# Shaping a nanobody against a bacterial VOC domain-containing protein

Target sequence: MKIKGIVWLGTRTDRFEQMTDFCRDLLGLSQRLLEPGFAVFDLPNGDVLEVFGPQQSVNAFMDHPVAGFLVDDIAAARCEMEAKGIEFIVPIHGDFDDYRWTHFRAPDGFVYELTYSTSHPAIAE

Starting nanobody: QVQLVESGGGLVQAGGSLRLSCAASRSNIRRYRMGWYRQAPGKQRELVADISRAGRTKYADSVKGRFTIARDNAKNTAYLQMNSLKPEDTAVYYCNALVHPRRNIILWGQGTQVTVSS

Modelled complex:
């Protein structure tokens, strides 16, 4: 497998407004979306930061910030990692042709993400 | 937040052509799958065409060979070229963008009317 970078960060918090204000106003990140309990921020290099409120059922497993690794072939990367004993906690989600992701438990005991995105500069070239 | 505005609709005689535009603001469409849908009075909104981030296209059978979807990421605009228009193509045409694939969040424009007279 080829790791292309850490390109996604997700955080789940009961301090949703404070965290989204921090991202938008202090860090100056471009706000792609803001909905009740869900926000998406774009970084200039194509990376993404997402903020989840406590009422969101999506990513309910998140009790810490989760980093996502961009890979060039998510099915192959998962297969290789599973063969080496890495536990994956969800299926590979998403649209086969555009955007896919999954989550795994790393040796430090924390959950991380594998992601694939056709639009990220490290993939789109 | 991303906004989409359609333009280029109007009244046209059967057999004519129109080019619809969908201009985005506050984000670049290179990140999104873009689509055109239409809704005739009394009918459900239906897919007309879409174009992936990589440029792969899909068309409804009723428009294949007559309509062409395109994207121009530099101009932040998606297009629908409509040729050989028929009265049954009369509808409000909506542009959309898949702005968040994980959550399947789709943003819609306000729509532009296309009327094809016989």
């Amino acid at each position: 497998m080829k790791i292309k970078g850490i390109v996604w960060l997700g955080t789940r918090t009961d301090r949703f407004e404070q965290m989204t204000d921090f991202c938008r106003d202090l860090l100056g990140l471009s706000q792609r979306l803001l909905e009740p309990g869900f926000a998406v921020f774009d970084l200039p290099n194509g990376d993404v930061l997402e903020v989840f409120g406590p009422q969101q059922s999506v990513n309910a497993f998140m009790d810490h910030p989760v980093a996502g690794f961009l890979v060039d072939d998510i099915a192959a990367a998962r297969c290789e990692m599973e063969a080496k004993g890495i536990e994956f906690i969800v299926p590979i989600h998403g649209d086969f042709d555009d955007y896919r992701w999954t989550h795994f438990r790393a040796p430090d005991g924390f959950v991380y993400e594998l992601t694939y995105s056709t639009s990220h500069p490290a993939i789109a070239e | 937040q991303v906004q989409l505005v359609e333009s280029g609709g109007g009244l046209v005689q059967a057999g004519g052509s129109l080019r619809l535009s969908c201009a985005a603001s506050r984000s670049n469409i290179r990140r999104y799958r873009m689509g055109w849908y239409r809704q005739a009075p009394g009918k459900q909104r239906e897919l007309v065409a879409d174009i992936s981030r990589a440029g792969r296209t899909k068309y409804a059978d009723s428009v294949k060979g007559r309509f062409t979807i395109a994207r121009d990421n530099a101009k932040n605009t998606a297009y629908l070229q409509m040729n050989s228009l028929k009265p049954e193509d009369t509808a409000v045409y909506y542009c959309n963008a898949l702005v968040h694939p994980r959550r399947n969040i789709i943003l819609w424009g306000q729509g532009t009317q296309v009327t094809v007279s016989s």

The target is a bacterial VOC domain-containing protein, and the site spans several strands and nearby loops. On the strands, its aromatic Trp8, Tyr99 and Trp101 mix with acidic Glu50 and Glu113, while Leu33 and Phe38 offer a nonpolar surface. The nanobody's CDR3 loop lies across this region. CDR1 reaches target Arg32, Asp42 and the acidic loop from Asp95 to Asp98, and CDR2 meets target Asp98, Thr118 and Ser119.

All structures and binding effects described here are computed predictions, not laboratory measurements. Each step makes one or two replacements in the baseline, the best design so far.

## The CDR3 loop and its flanks

Q: What happens with R102K and I105L, both in CDR3?

A: Predicted affinity is lower. In the baseline, binder Arg102 rests against target Trp8, Tyr99 and Trp101, hydrogen-bonds to Tyr99 and forms a salt bridge with Glu113. Binder Ile105 touches target Leu33 and Phe38. The replacements preserve charge and nonpolar character, yet the variant cannot be placed reliably. Shape may matter at either position.

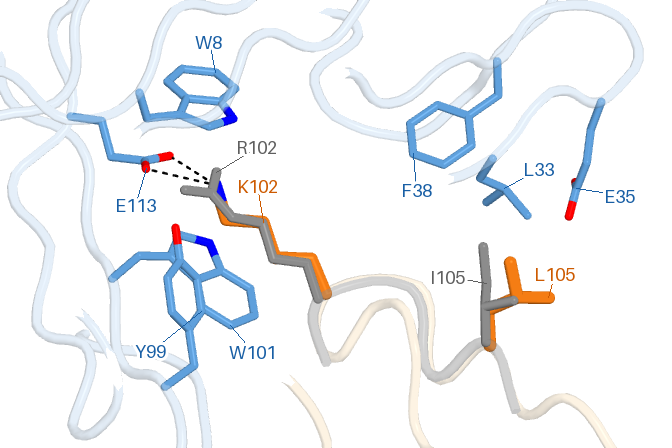
R102K and I105L, with old side chains in gray, new ones in orange and target residues, including Trp8, Phe38 and Glu113, in blue. Throughout, dashed lines are the polar contacts of just the one model drawn; the text follows the consensus of the predictions, so the two can differ.

Q: How does R53G in CDR2 fare alongside I105P?

A: The pair is predicted to be deleterious. Binder Arg53 normally hydrogen-bonds to target Thr118, Ser119 and the backbone of Asp98. Glycine removes that side chain, and proline may distort CDR3. With no dependable model of the complex, neither can be singled out.

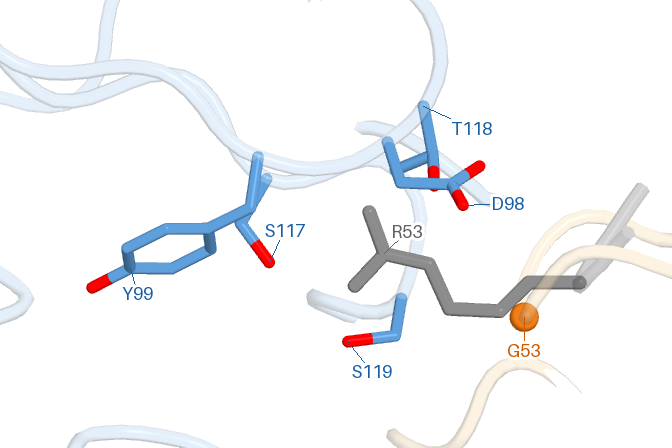
R53G beside target Asp98, Thr118 and Ser119.

Q: What about R30Q in CDR1 with V99Y in CDR3?

A: This lowers predicted affinity. Binder Arg30 only grazes target Ser119, whereas binder Val99 sits against target Leu33 and hydrogen-bonds through its backbone to target Arg32. Tyrosine may be too bulky there, though the variant's placement is too uncertain to tell.

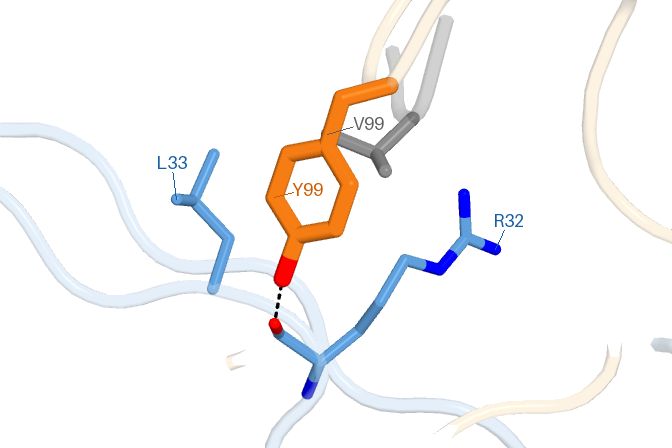
V99Y near target Arg32 and Leu33.

Q: What follows from Y32K in CDR1 together with R102I?

A: Predicted affinity is far lower. Binder Tyr32 lies against target Arg32, where lysine could bring repulsion, and isoleucine at binder position 102 cannot form the salt bridge with target Glu113. Either could contribute, and no trustworthy binding arrangement emerges.

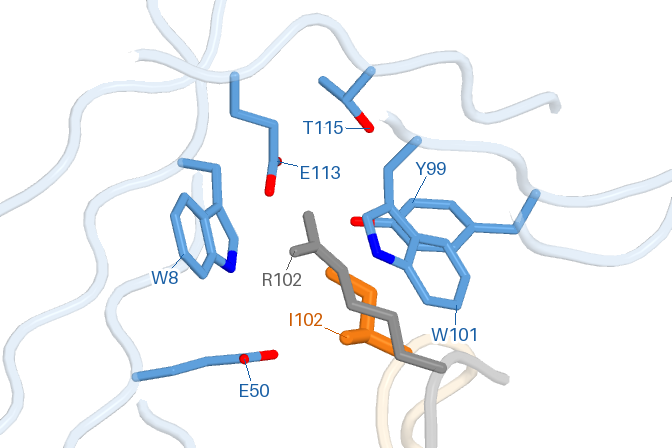
R102I, laid onto the earlier design's pose, with target Trp8, Tyr99, Trp101 and Glu113.

Q: What does A54E do in CDR2?

A: It is predicted to be neutral and is not kept. Binder Ala54 has no consistent partner. Glutamate reaches target Thr118 but also approaches the negative charge of target Asp98, so a small gain and a small penalty may cancel.

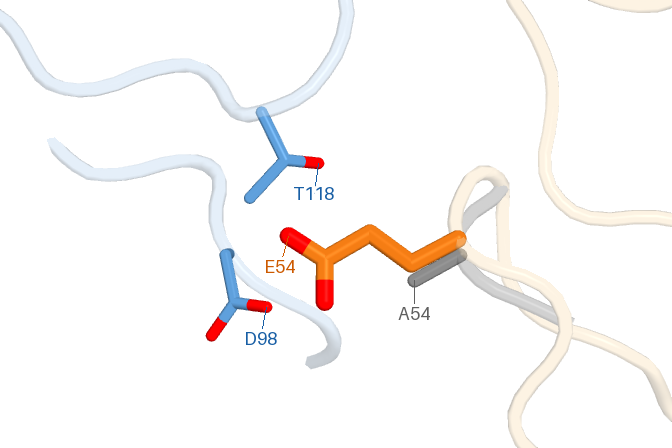
A54E with target Asp98 and Thr118.

Q: How does the design respond to R102F alone?

A: The replacement is predicted to be strongly deleterious, and the nanobody's position becomes uncertain. Phenylalanine could in principle lie against the target's aromatic rings, but it offers neither charge nor hydrogen bonds. A flat side chain alone is apparently not enough.

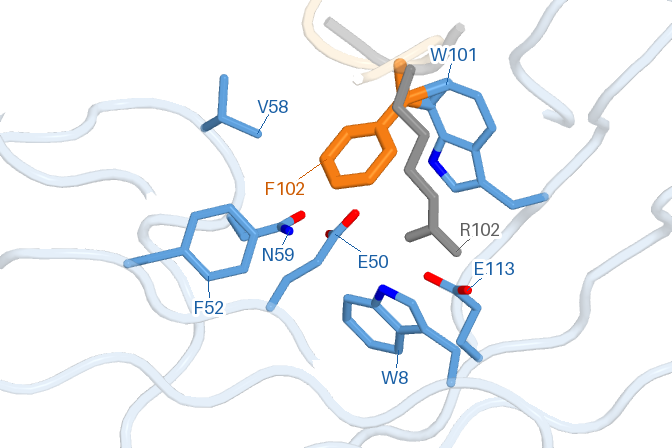
R102F among target Trp8, Glu50, Phe52, Trp101 and Glu113.

Q: What is the effect of R31L in CDR1 plus R102A?

A: Predicted affinity drops sharply. Leucine cannot keep the salt bridge from binder Arg31 to target Asp42, and alanine strips away the side chain that reaches the target's aromatic cluster. The new contacts cannot be modelled with confidence, but the result fits the other losses involving Arg102.

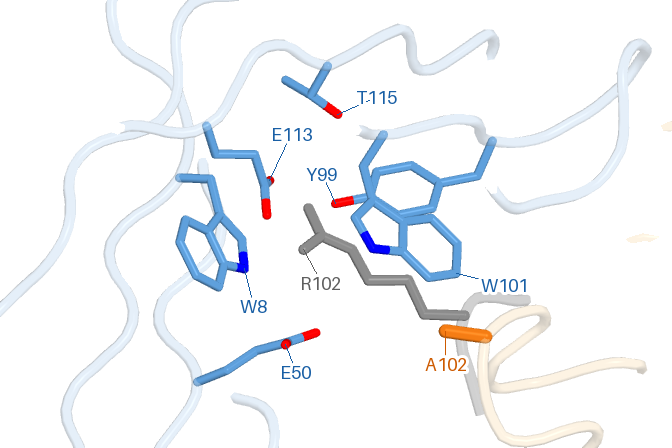
R102A facing target Trp8, Tyr99, Trp101 and Glu113.

## CDR1, CDR2 and the target's loops

Q: Does R30S make a difference?

A: Predicted affinity is essentially unchanged, so the starting design remains the baseline. Serine gives up a faint touch on target Ser119. Target Asp98 also loses its salt bridge with binder Arg33 and its packing against binder Arg53, at no evident cost. Position 30 seems peripheral.

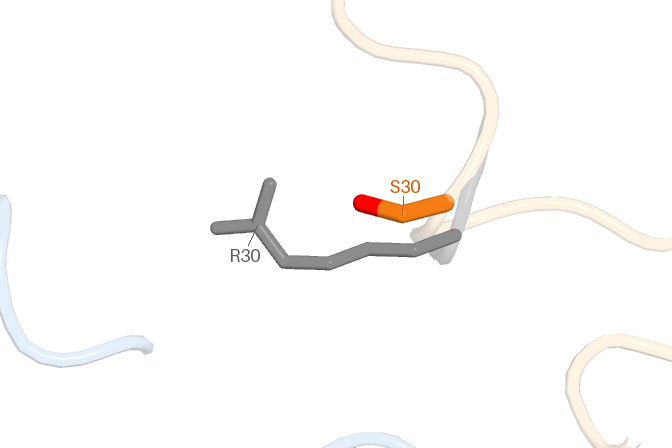
R30S, with no target residue close enough to be drawn.

Q: What happens when R53I and A54E come together?

A: The pair is predicted to be strongly beneficial and becomes the baseline. Binder Ile53 loses arginine's hydrogen bonds but stays against target Asp98 and Ser119. Binder Glu54 touches and hydrogen-bonds to target Thr118, though it remains near Asp98. Elsewhere, binder Arg33 and Leu98 gain contact with target Phe96, and binder Arg103 gains a salt bridge with target Glu35.

A compact residue at position 53 may let the whole interface settle differently. Since A54E alone is neutral, the gain seems to need R53I, but whether it also needs A54E is untested.

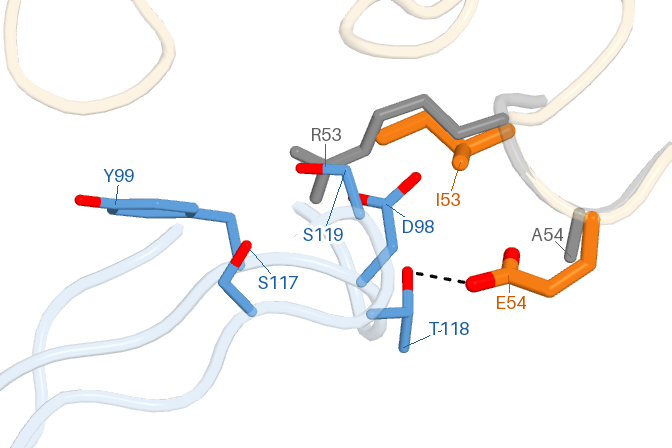
R53I and A54E beside target Asp98, Thr118 and Ser119.

## Across the target's strands

Q: What does R103F do in CDR3?

A: It is predicted to be deleterious. Phenylalanine keeps the contacts of binder Arg103 with target Phe38 and Val58 and adds Phe52, but forfeits the hydrogen bond to target Gln56 and the salt bridge with Glu35. The added nonpolar contact apparently does not repay the polar losses.

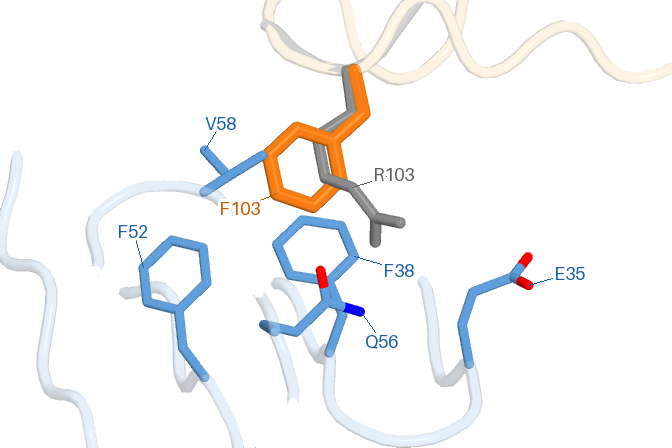
R103F with target Glu35, Phe38, Phe52, Gln56 and Val58.

Q: What comes of the charge reversal R102E?

A: Predicted affinity is much lower. Binder Glu102 still touches target Tyr99 and Trp101 and hydrogen-bonds to Tyr99, but it loses Trp8 and puts a negative charge near target Glu50 and Glu113. Repulsion in place of a salt bridge is a likely cause. Other CDR3 contacts go too, including a hydrogen bond from binder Asn104 to target Asp95.

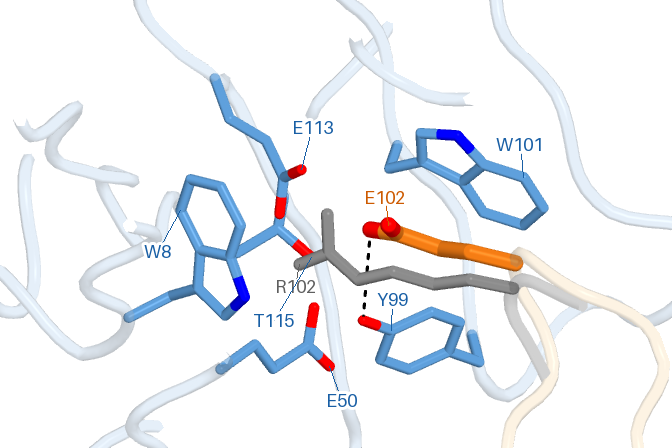
R102E near target Glu50, Tyr99, Trp101 and Glu113.

Q: How does Y32I fare?

A: The variant has lower predicted affinity. Isoleucine makes no lasting contact, whereas binder Tyr32 lies against target Arg32, perhaps because an aromatic face suits arginine's flat, charged tip. Binder Ile29 now touches that arginine, and binder Arg31 leaves target Asp42 for Thr118 and Ser119, suggesting that CDR1 rearranges.

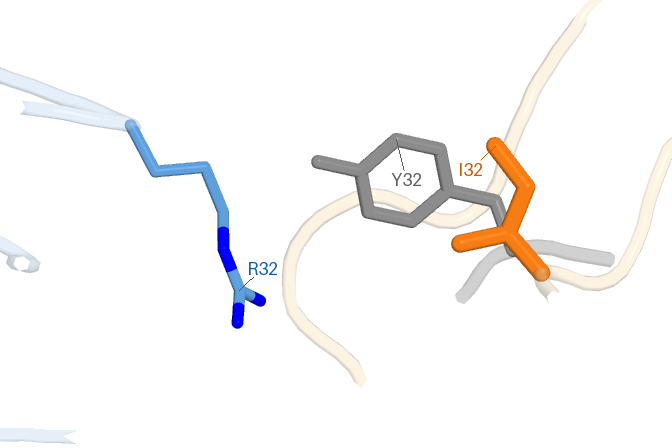
Binder replacement Y32I beside target Arg32.

Q: What about R33I in CDR1 combined with V99Y?

A: Together they are predicted to be highly deleterious, leaving the binding geometry unresolved. Binder Arg33 normally touches target Phe96 and pairs with Asp98, a charge interaction isoleucine cannot supply. V99Y now appears in two losing pairs, but its own share is unknown.

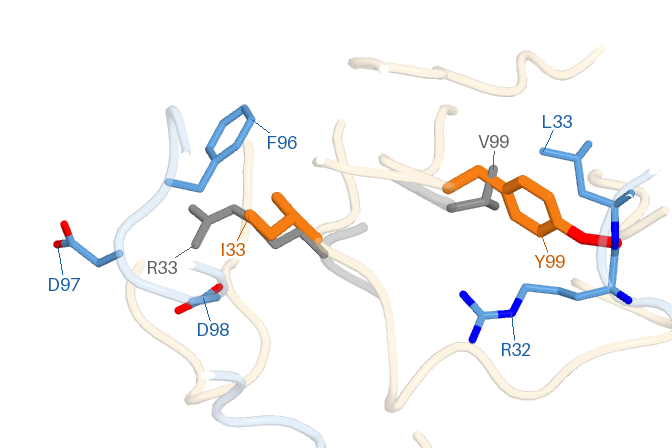
V99Y and R33I with target Arg32, Leu33, Phe96 and Asp98.

Q: What results from S27R in CDR1 and I105T?

A: Affinity is predicted to be lower. Binder Ser27 scarcely reaches target Asp42, while Arg27 forms a salt bridge with it, touches target Arg32 and hydrogen-bonds to target Ser30 and the Gln31 backbone. Binder Thr105, however, keeps target Leu33 and loses Phe38. Packing also disappears between binder Arg31 and target Asp42, and between binder Arg103 and target Val58. These losses may outweigh the new polar bonds, though the replacements are not tested separately.

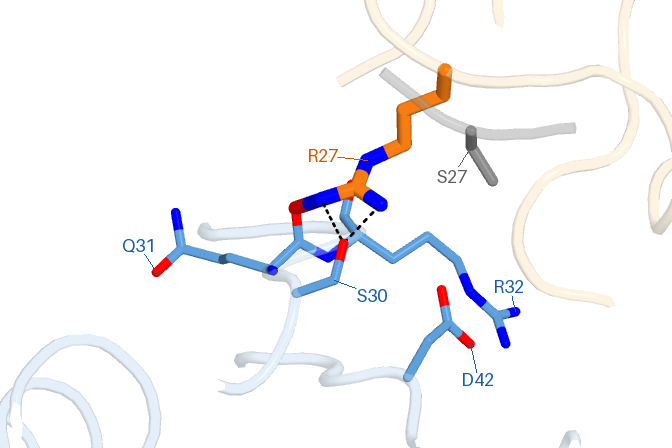
S27R near target Ser30, Gln31, Arg32 and Asp42.

Q: How do R31Y and R103V perform together?

A: The combination is predicted to be deleterious. Binder Tyr31 rests against target Arg32, removing a like-charge encounter but also the salt bridge with target Asp42. Binder Val103 touches target Phe38, Gln56 and Val58 without arginine's polar bonds. Among other shifts, binder Val99 loses its hydrogen bond to target Arg32, and binder Arg102 gains a salt bridge with target Glu50, which apparently cannot offset the losses.

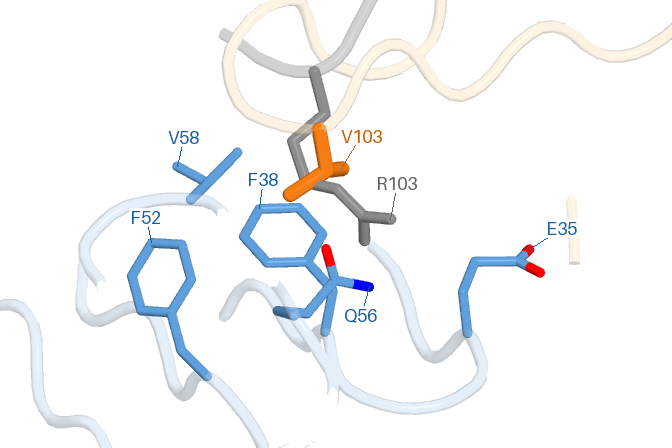
R103V with target Glu35, Phe38, Gln56 and Val58.

Q: What does H100S do in CDR3?

A: Predicted affinity is higher, and the replacement joins the baseline. Binder His100 touches target Leu33, Phe38 and Glu50 and hydrogen-bonds to Glu50, while serine retains only Phe38. Binder Arg102 now forms a salt bridge with Glu50, so the smaller residue may free that acid for a charged partner. Binder Arg103 loses its bridge to target Glu35, which suggests that this bond is dispensable.

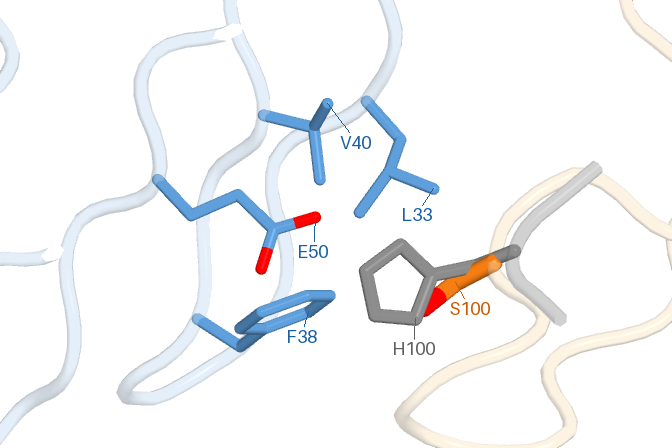
H100S beside target Leu33, Phe38, Val40 and Glu50.

## The whole interface

The best design carries R53I, A54E and H100S. Its predicted affinity is far higher than that of the starting nanobody, although the interface is modelled with only moderate confidence.

Final nanobody: QVQLVESGGGLVQAGGSLRLSCAASRSNIRRYRMGWYRQAPGKQRELVADISIEGRTKYADSVKGRFTIARDNAKNTAYLQMNSLKPEDTAVYYCNALVSPRRNIILWGQGTQVTVSS

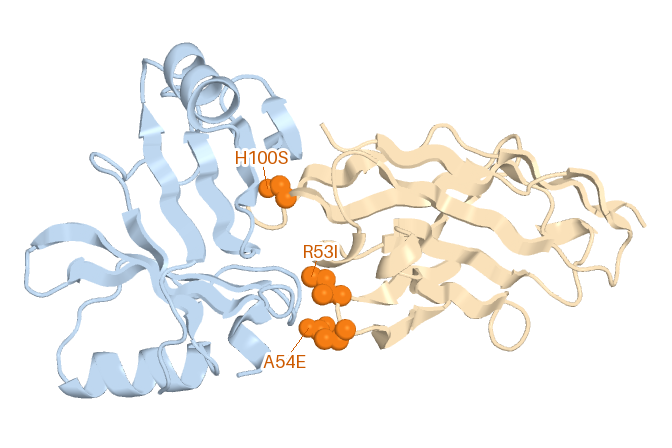
The final complex, with the target in pale blue, the binder in pale orange and the R53I, A54E and H100S side chains as orange spheres.

Above all, the predictions favor arginine at binder position 102, where it meets the target's aromatic cluster and pairs with Glu50 and Glu113. Phenylalanine and glutamate are each strongly disfavored there, and lysine, isoleucine and alanine appear only in losing pairs. Nearby, the predictions prefer a small serine to histidine at 100, and an arginine at 103 that combines packing with a hydrogen bond to target Gln56.

On the flanks, they favor aromatic Tyr32 against target Arg32, and compact Ile53 together with Glu54 beside the target's loops. Binder Arg31 and Arg33, which face target acids, and Val99 and Ile105, which cover nonpolar surface, also look worth keeping, though that evidence comes only from paired replacements. The main things to avoid are a negative charge facing target Glu50 and Glu113, and nonpolar substitutes for the salt-bridging arginines.